A protein surface built from helices poses a mixed chemical problem: a partner has to cover its oily side chains while accommodating the charged and polar groups among them. Here that surface belongs to a retrotransposon gag domain-containing protein from Paspalum notatum var. saurae, and the partner is a 66-residue minibinder.

Target sequence: MKMKKKEFLSLKQGSMSVTEYRDKFLQLARYATAEVAEDWEKQEYFLEGLNDELQYYFHQLVDRALFTERKCQDIEERKRKG

Starting binder: PSEEDELIIRRMKASVRIMKENGVSDDDIEVLVEFALPVVYPGYPEDPKDHERRERLKEEILEALQ

Predicted structure:
Amino acid sequence: MKMKKKEFLSLKQGSMSVTEYRDKFLQLARYATAEVAEDWEKQEYFLEGLNDELQYYFHQLVDRALFTERKCQDIEERKRKG
Amino acid sequence: PSEEDELIIRRMKASVRIMKENGVSDDDIEVLVEFALPVVYPGYPEDPKDHERRERLKEEILEALQ
Repeated sequence: MKMKKKEFLSLKQGSMSVTEYRDKFLQLARYATAEVAEDWEKQEYFLEGLNDELQYYFHQLVDRALFTERKCQDIEERKRKG
Repeated sequence: PSEEDELIIRRMKASVRIMKENGVSDDDIEVLVEFALPVVYPGYPEDPKDHERRERLKEEILEALQ
């Protein structure tokens, strides 16, 4: 239990494919339920471990999809008050 | 389907096309989209329509990858 949570918290994509990384991330996430209790927490941990190029594409993917509807929310605001 | 949903799908398809052109694999794109769905449609489980919207968006993107 404790070793698997430490493994989760240090998990990085590294040389893995993103599918290998996702599978391992999801496998280990069950041992860190307090840290990833909500979907947005899980996504933040997943994103933090992605290689930089894929992090860039993920942000582009989301930002472009929601850009016009989220303009007044401003991307610099990190609050969850929606 | 709403006009906003169609616009979201269209925008995401455009982003996917750019990723493919830059050499991102279809498998990588699929995973990125999978993790983006709750950000784009954050209302599940409180709003069951967001589950349907996520599934439709995922379907449309998977078809575009074909």

Every structure and binding outcome below is a computed prediction, not a measurement. Each step makes one or two replacements in the best design so far, and only improvements are carried forward.

Step 1. Glu4, in the binder's first helix, has no steady target contact. How would E4Y change engagement with the target?

Result: Predicted engagement is about the same, so Glu4 stays. The tyrosine only grazes the target's Glu69, probably too lightly to matter.

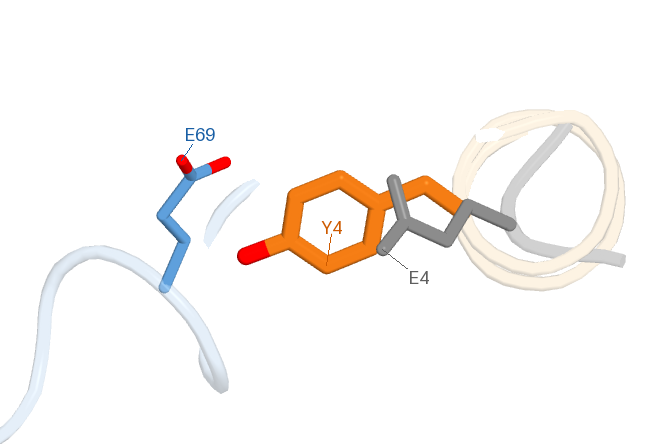
E4Y near the target's Glu69, with the old side chain gray, the new one orange and the target residue blue. Only one of the repeated predictions is pictured each time, with dashes for its possible hydrogen bonds; the discussion ignores those that don't recur across predictions.

Step 2. Val39, in the binder's second helix, rests on the target's Val62. What happens to binding with V39T?

Result: Modelled binding hardly moves, and Val39 stays. Similar in shape to valine, threonine keeps that contact and hydrogen-bonds to the target's Gln43. The bond may only repay the cost of taking its hydroxyl out of water.

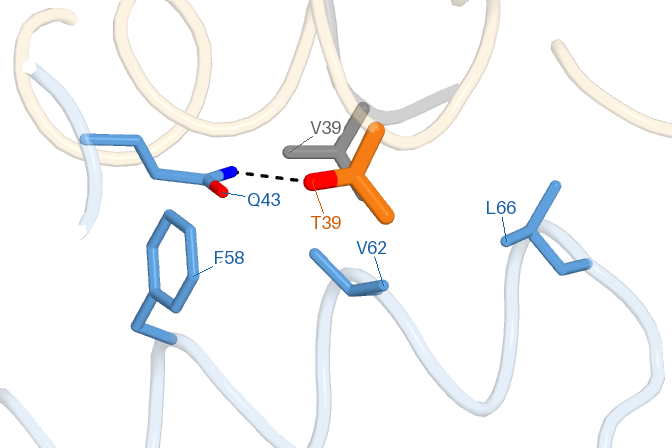
V39T with the target's Gln43, Phe58, Val62 and Leu66.

Step 3. Ile8, in the binder's first helix, lies against the target's Ala65. Does I8V gain or lose affinity?

Result: Neither, by prediction, so Ile8 remains. The shorter valine scarcely reaches Ala65, but the binder's Val40 now meets that residue, perhaps compensating.

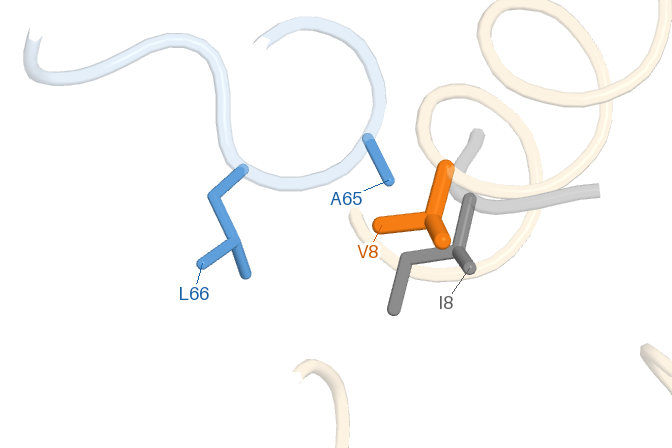
I8V beside the target's Ala65 and Leu66.

Step 4. The binder's Val24, in the loop between its first two helices, touches the target's Tyr57, while its Glu4 has no steady partner. How would E4T with V24L change engagement?

Result: Predicted engagement strengthens, and both replacements are kept. Leu24 reaches the target's Leu54 as well as Tyr57. The binder's Leu32 now meets both, and its Asp28 meets Leu54. Since Thr4 makes no steady contact here, better coverage of this hydrophobic patch is the likely reason, though the pair is not separated.

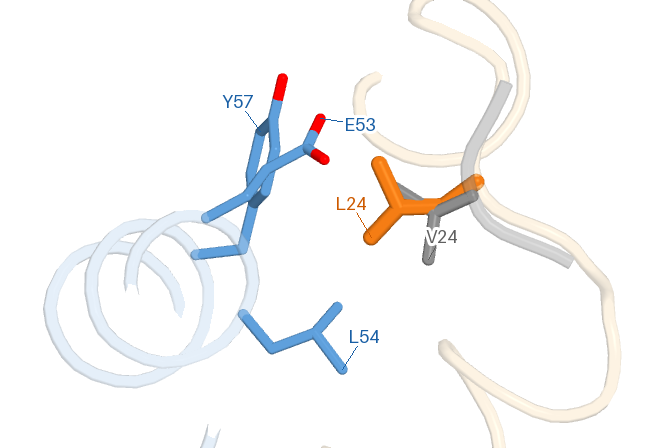
V24L with the target's Glu53, Leu54 and Tyr57.

Step 5. The binder's Ile8 touches the target's Ala65, and its second-helix Pro38 now touches the target's Asp39. What happens if we go with I8V and P38V?

Result: Predicted binding gets weaker, and the pair is dropped. Val8 only brushes the target and Val38 keeps its partner, but the new contacts of the binder's Asp28 and Leu32 vanish. Because I8V alone is neutral in step 3, suspicion falls on losing proline, which may alter how the helix sits.

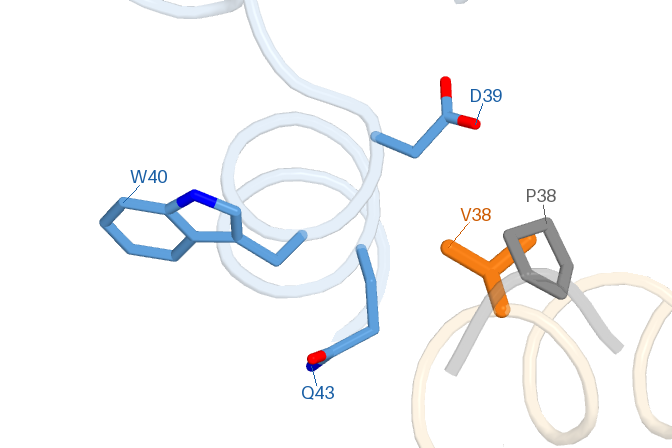
P38V near the target's Asp39, Trp40 and Gln43.

Step 6. On the binder's second helix, Val31 contacts the target's Val18, Arg22 and Phe46, and Val39 contacts the target's Gln43. Does V31T with V39F gain or lose affinity?

Result: It loses a great deal of predicted affinity and is set aside. Phe39 adds the target's Phe58 and Val62, but Thr31 loses Phe46, and the binder's Asp28 and Leu32 leave the target's Leu54. A hydroxyl in an oily spot, a bulky ring displacing the helix, or both could be responsible.

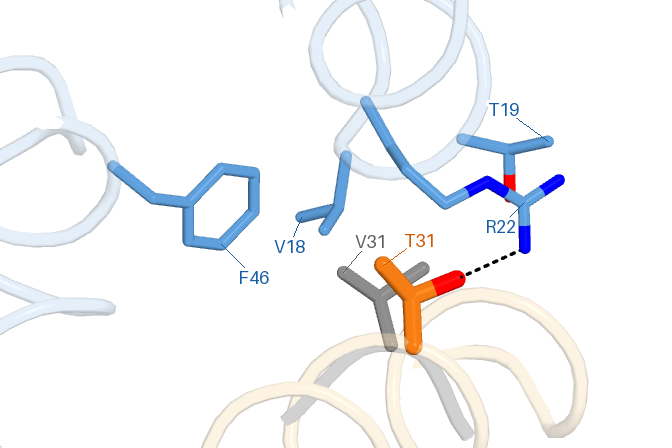
V31T with the target's Val18, Thr19, Arg22 and Phe46.

Step 7. The binder's second-helix Phe35 touches the target's Arg22, Phe25, Leu26, Gln43 and Phe46, with a backbone hydrogen bond to Gln43. The binder's terminal Pro1 has no steady contact. How would P1S with F35L change engagement?

Result: Modelled engagement strengthens, and both are carried forward. Ser1 has no steady partner here, while Leu35 settles against the target's Phe46 and Phe58. Despite touching fewer residues, leucine may fit these rings better, although its effect is not isolated.

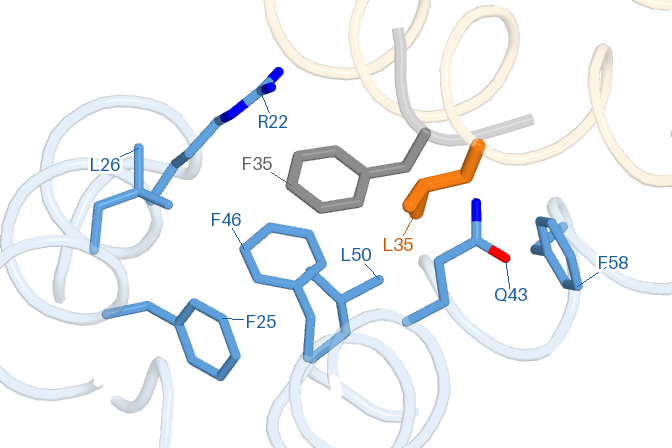
F35L among the target's Arg22, Phe25, Gln43, Phe46 and Phe58.

Step 8. The binder's Ile8 and second-helix Val40 both lean on the target's Ala65. What happens to binding with I8V and V40R?

Result: Predicted binding gets much weaker, and neither is kept. The binder shifts position: Val8 touches the target's Ala65 and Thr68, Arg40 meets the target's Asp39, and Val31 leaves the target's Phe46. Given step 3, the likelier cause is a long, charged arginine where a small hydrophobic group fits.

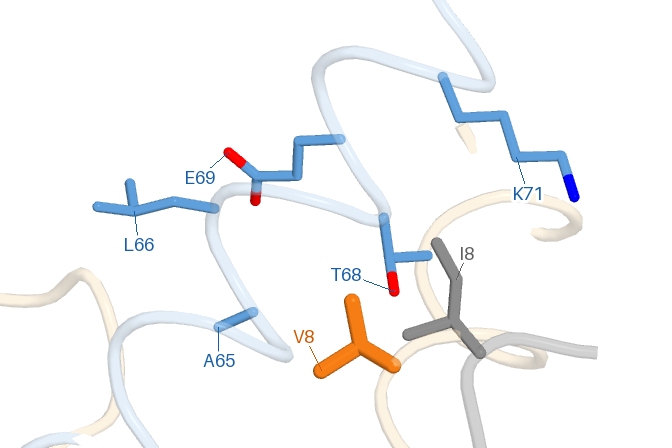
I8V near the target's Ala65, Leu66, Thr68 and Glu69.

Step 9. In the binder's second helix, Asp27 rests on the target's Thr19, and Pro38 grazes the target's Gln43. Does D27S with P38A gain or lose affinity?

Result: Predicted affinity falls sharply, so both are discarded. Ser27 has no steady contact, Ala38 still grazes Gln43, and the binder's Leu32 loses the target's Tyr57. These modest changes do not explain so large a drop.

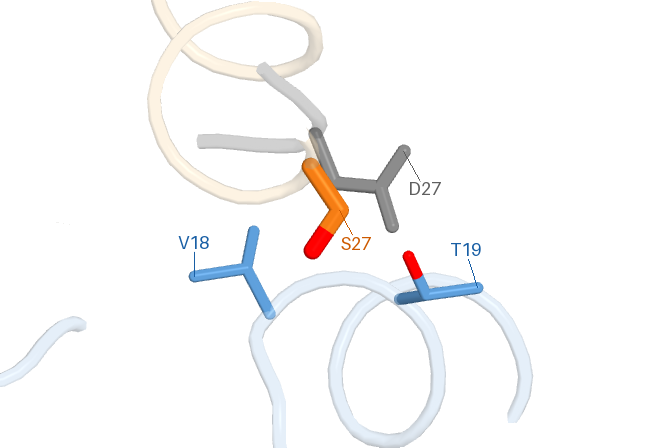
D27S beside the target's Val18 and Thr19.

Step 10. Arg11, in the binder's first helix, lies against the target's Arg64 and Ala65. How would R11F change engagement?

Result: Computed engagement is essentially unchanged, and the replacement is not kept. Phe11 retains only the Arg64 contact. Removing a positive charge beside another is apparently not enough.

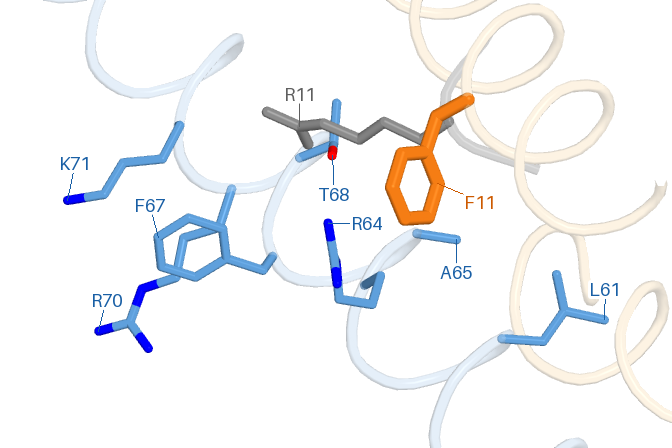
R11F with the target's Leu61, Arg64, Ala65 and Thr68.

Step 11. The binder's Arg11 therefore still sits by the target's Arg64 and Ala65. What happens if we go with R11E?

Result: Predicted binding improves, making this the best design so far. Glu11 lies against Arg64 and forms a salt bridge with it. As uncharged phenylalanine brings no gain, attraction between opposite charges is the likely benefit.

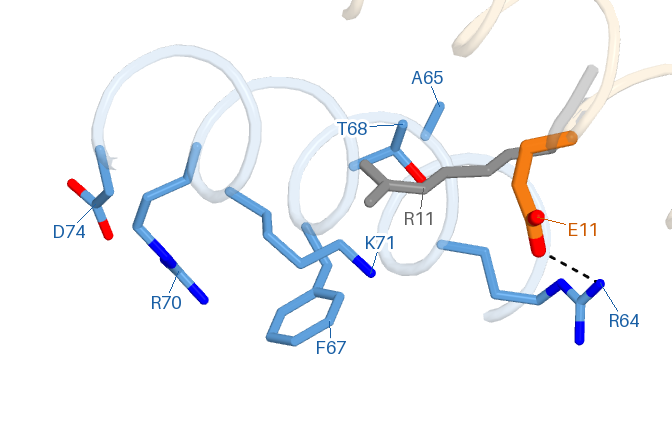
R11E with the target's Arg64, Ala65, Phe67 and Thr68.

Step 12. One helical turn along, the binder's Ala14 just brushes the target's Arg64. Does A14E gain or lose affinity?

Result: Neither gain nor loss is predicted, so Ala14 stays. Glu14 also only brushes Arg64 and forms no salt bridge, suggesting that an opposite charge needs the right placement.

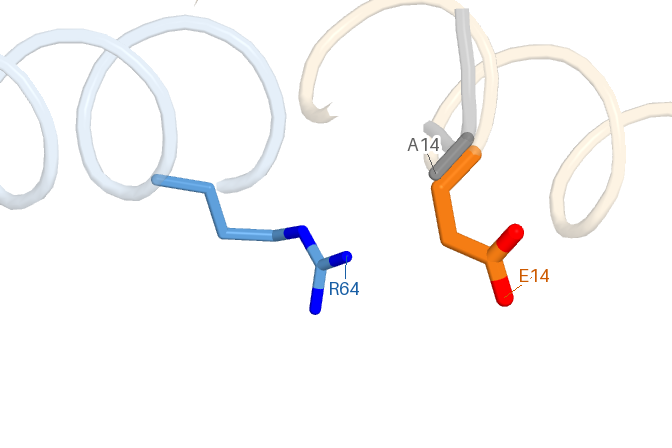
A14E near the target's Arg64.

Step 13. The binder's Val31 contacts the target's Val18 and Phe46, while its Val39 skims the target's Gln43, Phe58, Val62 and Leu66. How would V31S with V39R change engagement?

Result: Predicted engagement weakens, and both valines stay. Arg39 forms a salt bridge with the target's Glu44, but Ser31 loses Phe46, and the binder's Leu32 leaves the target's Tyr57 and Phe58. Lost hydrophobic contact may outweigh the new charge pair.

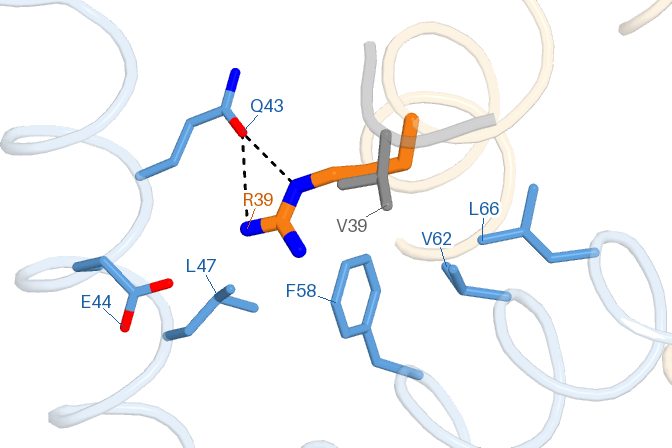
V39R with the target's Gln43, Glu44, Phe58 and Val62.

Step 14. The binder's first-helix Leu7 touches the target's Cys72, and its Leu24 covers the target's Leu54 and Tyr57. What happens to binding with L7A and L24V?

Result: Modelled binding gets weaker, so both leucines remain. Ala7 hardly reaches Cys72, and Val24 loses Leu54. This fits the reading of step 4 that reach matters, though either shortening could contribute.

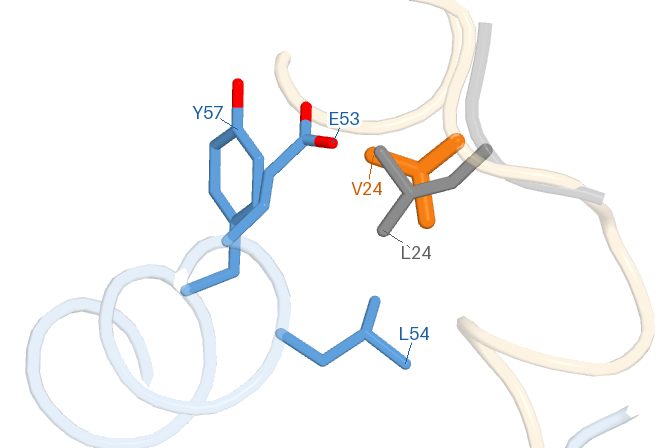
L24V with the target's Glu53, Leu54 and Tyr57.

Step 15. The binder's Glu11 pairs with the target's Arg64, and its Asp27 rests on the target's Thr19. Does E11W with D27L gain or lose affinity?

Result: It loses much predicted affinity and is dropped. Trp11 touches Arg64 without a salt bridge, the binder's Ser15 loses its hydrogen bond to that arginine, and Leu27 only skims the target's Val18 and Thr19. The broken polar links probably hurt, and losing Asp27 may too, as in step 9.

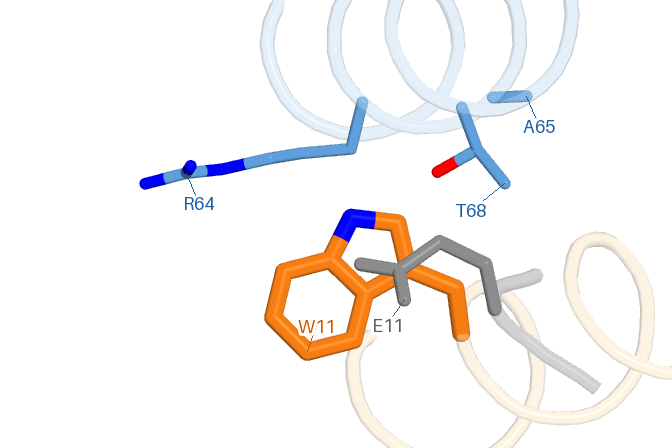
E11W beside the target's Arg64, Ala65 and Thr68.

Step 16. The binder's first-helix Met12 covers the target's Leu61 and Ala65, and its Leu35 meets the target's Phe46 and Phe58. How would M12G with L35F change engagement?

Result: Predicted engagement weakens, and neither is kept. Gly12 makes no steady contact, while Phe35 adds the target's Arg22, Phe25 and Leu26 but lacks leucine's backbone hydrogen bond to the target's Gln43. Glycine may leave a gap and loosen the helix, and the ring may fit less well.

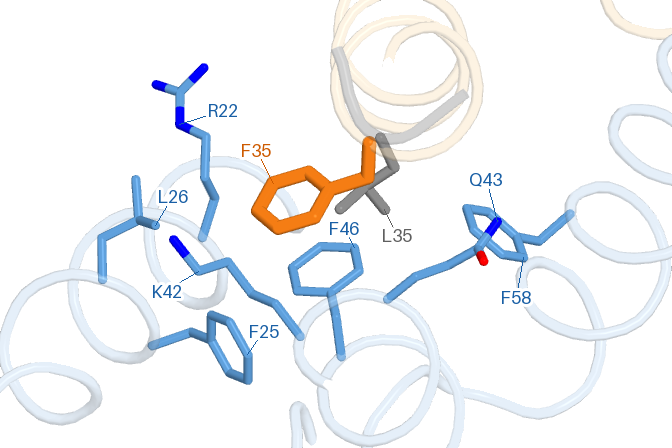
L35F among the target's Arg22, Phe25, Leu26, Phe46 and Phe58.

The best design overall comes from step 11. It carries P1S, E4T, R11E, V24L and F35L, has a confidently modelled interface, and is predicted to bind far better than the start.

Final binder: SSETDELIIREMKASVRIMKENGLSDDDIEVLVELALPVVYPGYPEDPKDHERRERLKEEILEALQ

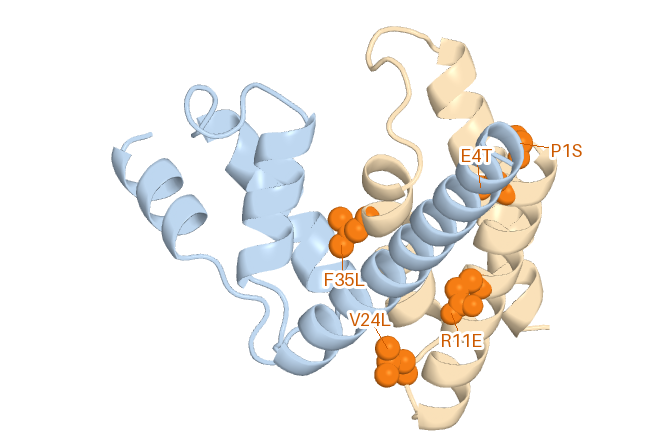
The final complex, with the target pale blue, the binder pale orange and the side chains that differ from the start as orange spheres.

Against this target, the predictions favor a well-fitted hydrophobic face. The binder's Leu24 and Leu32 cover the target's Leu54 and Tyr57, its Val31 and Leu35 meet the target's Phe46, and its Met12 and Val40 meet the target's Ala65. Around that face they favor matched polar groups, most clearly a glutamate at binder position 11 opposite the target's Arg64. The final model also pairs the binder's Glu34 with the target's Arg22, and its Ser1 and Thr4 with the target's Glu76, though no step isolates these links.

The warnings come from paired replacements and are less certain. In the binder, the predictions favor keeping Asp27 and Pro38, and avoiding shorter side chains at 7, 12 and 24, polar ones at 31, phenylalanine at 35, and bulky ones at 39 and 40.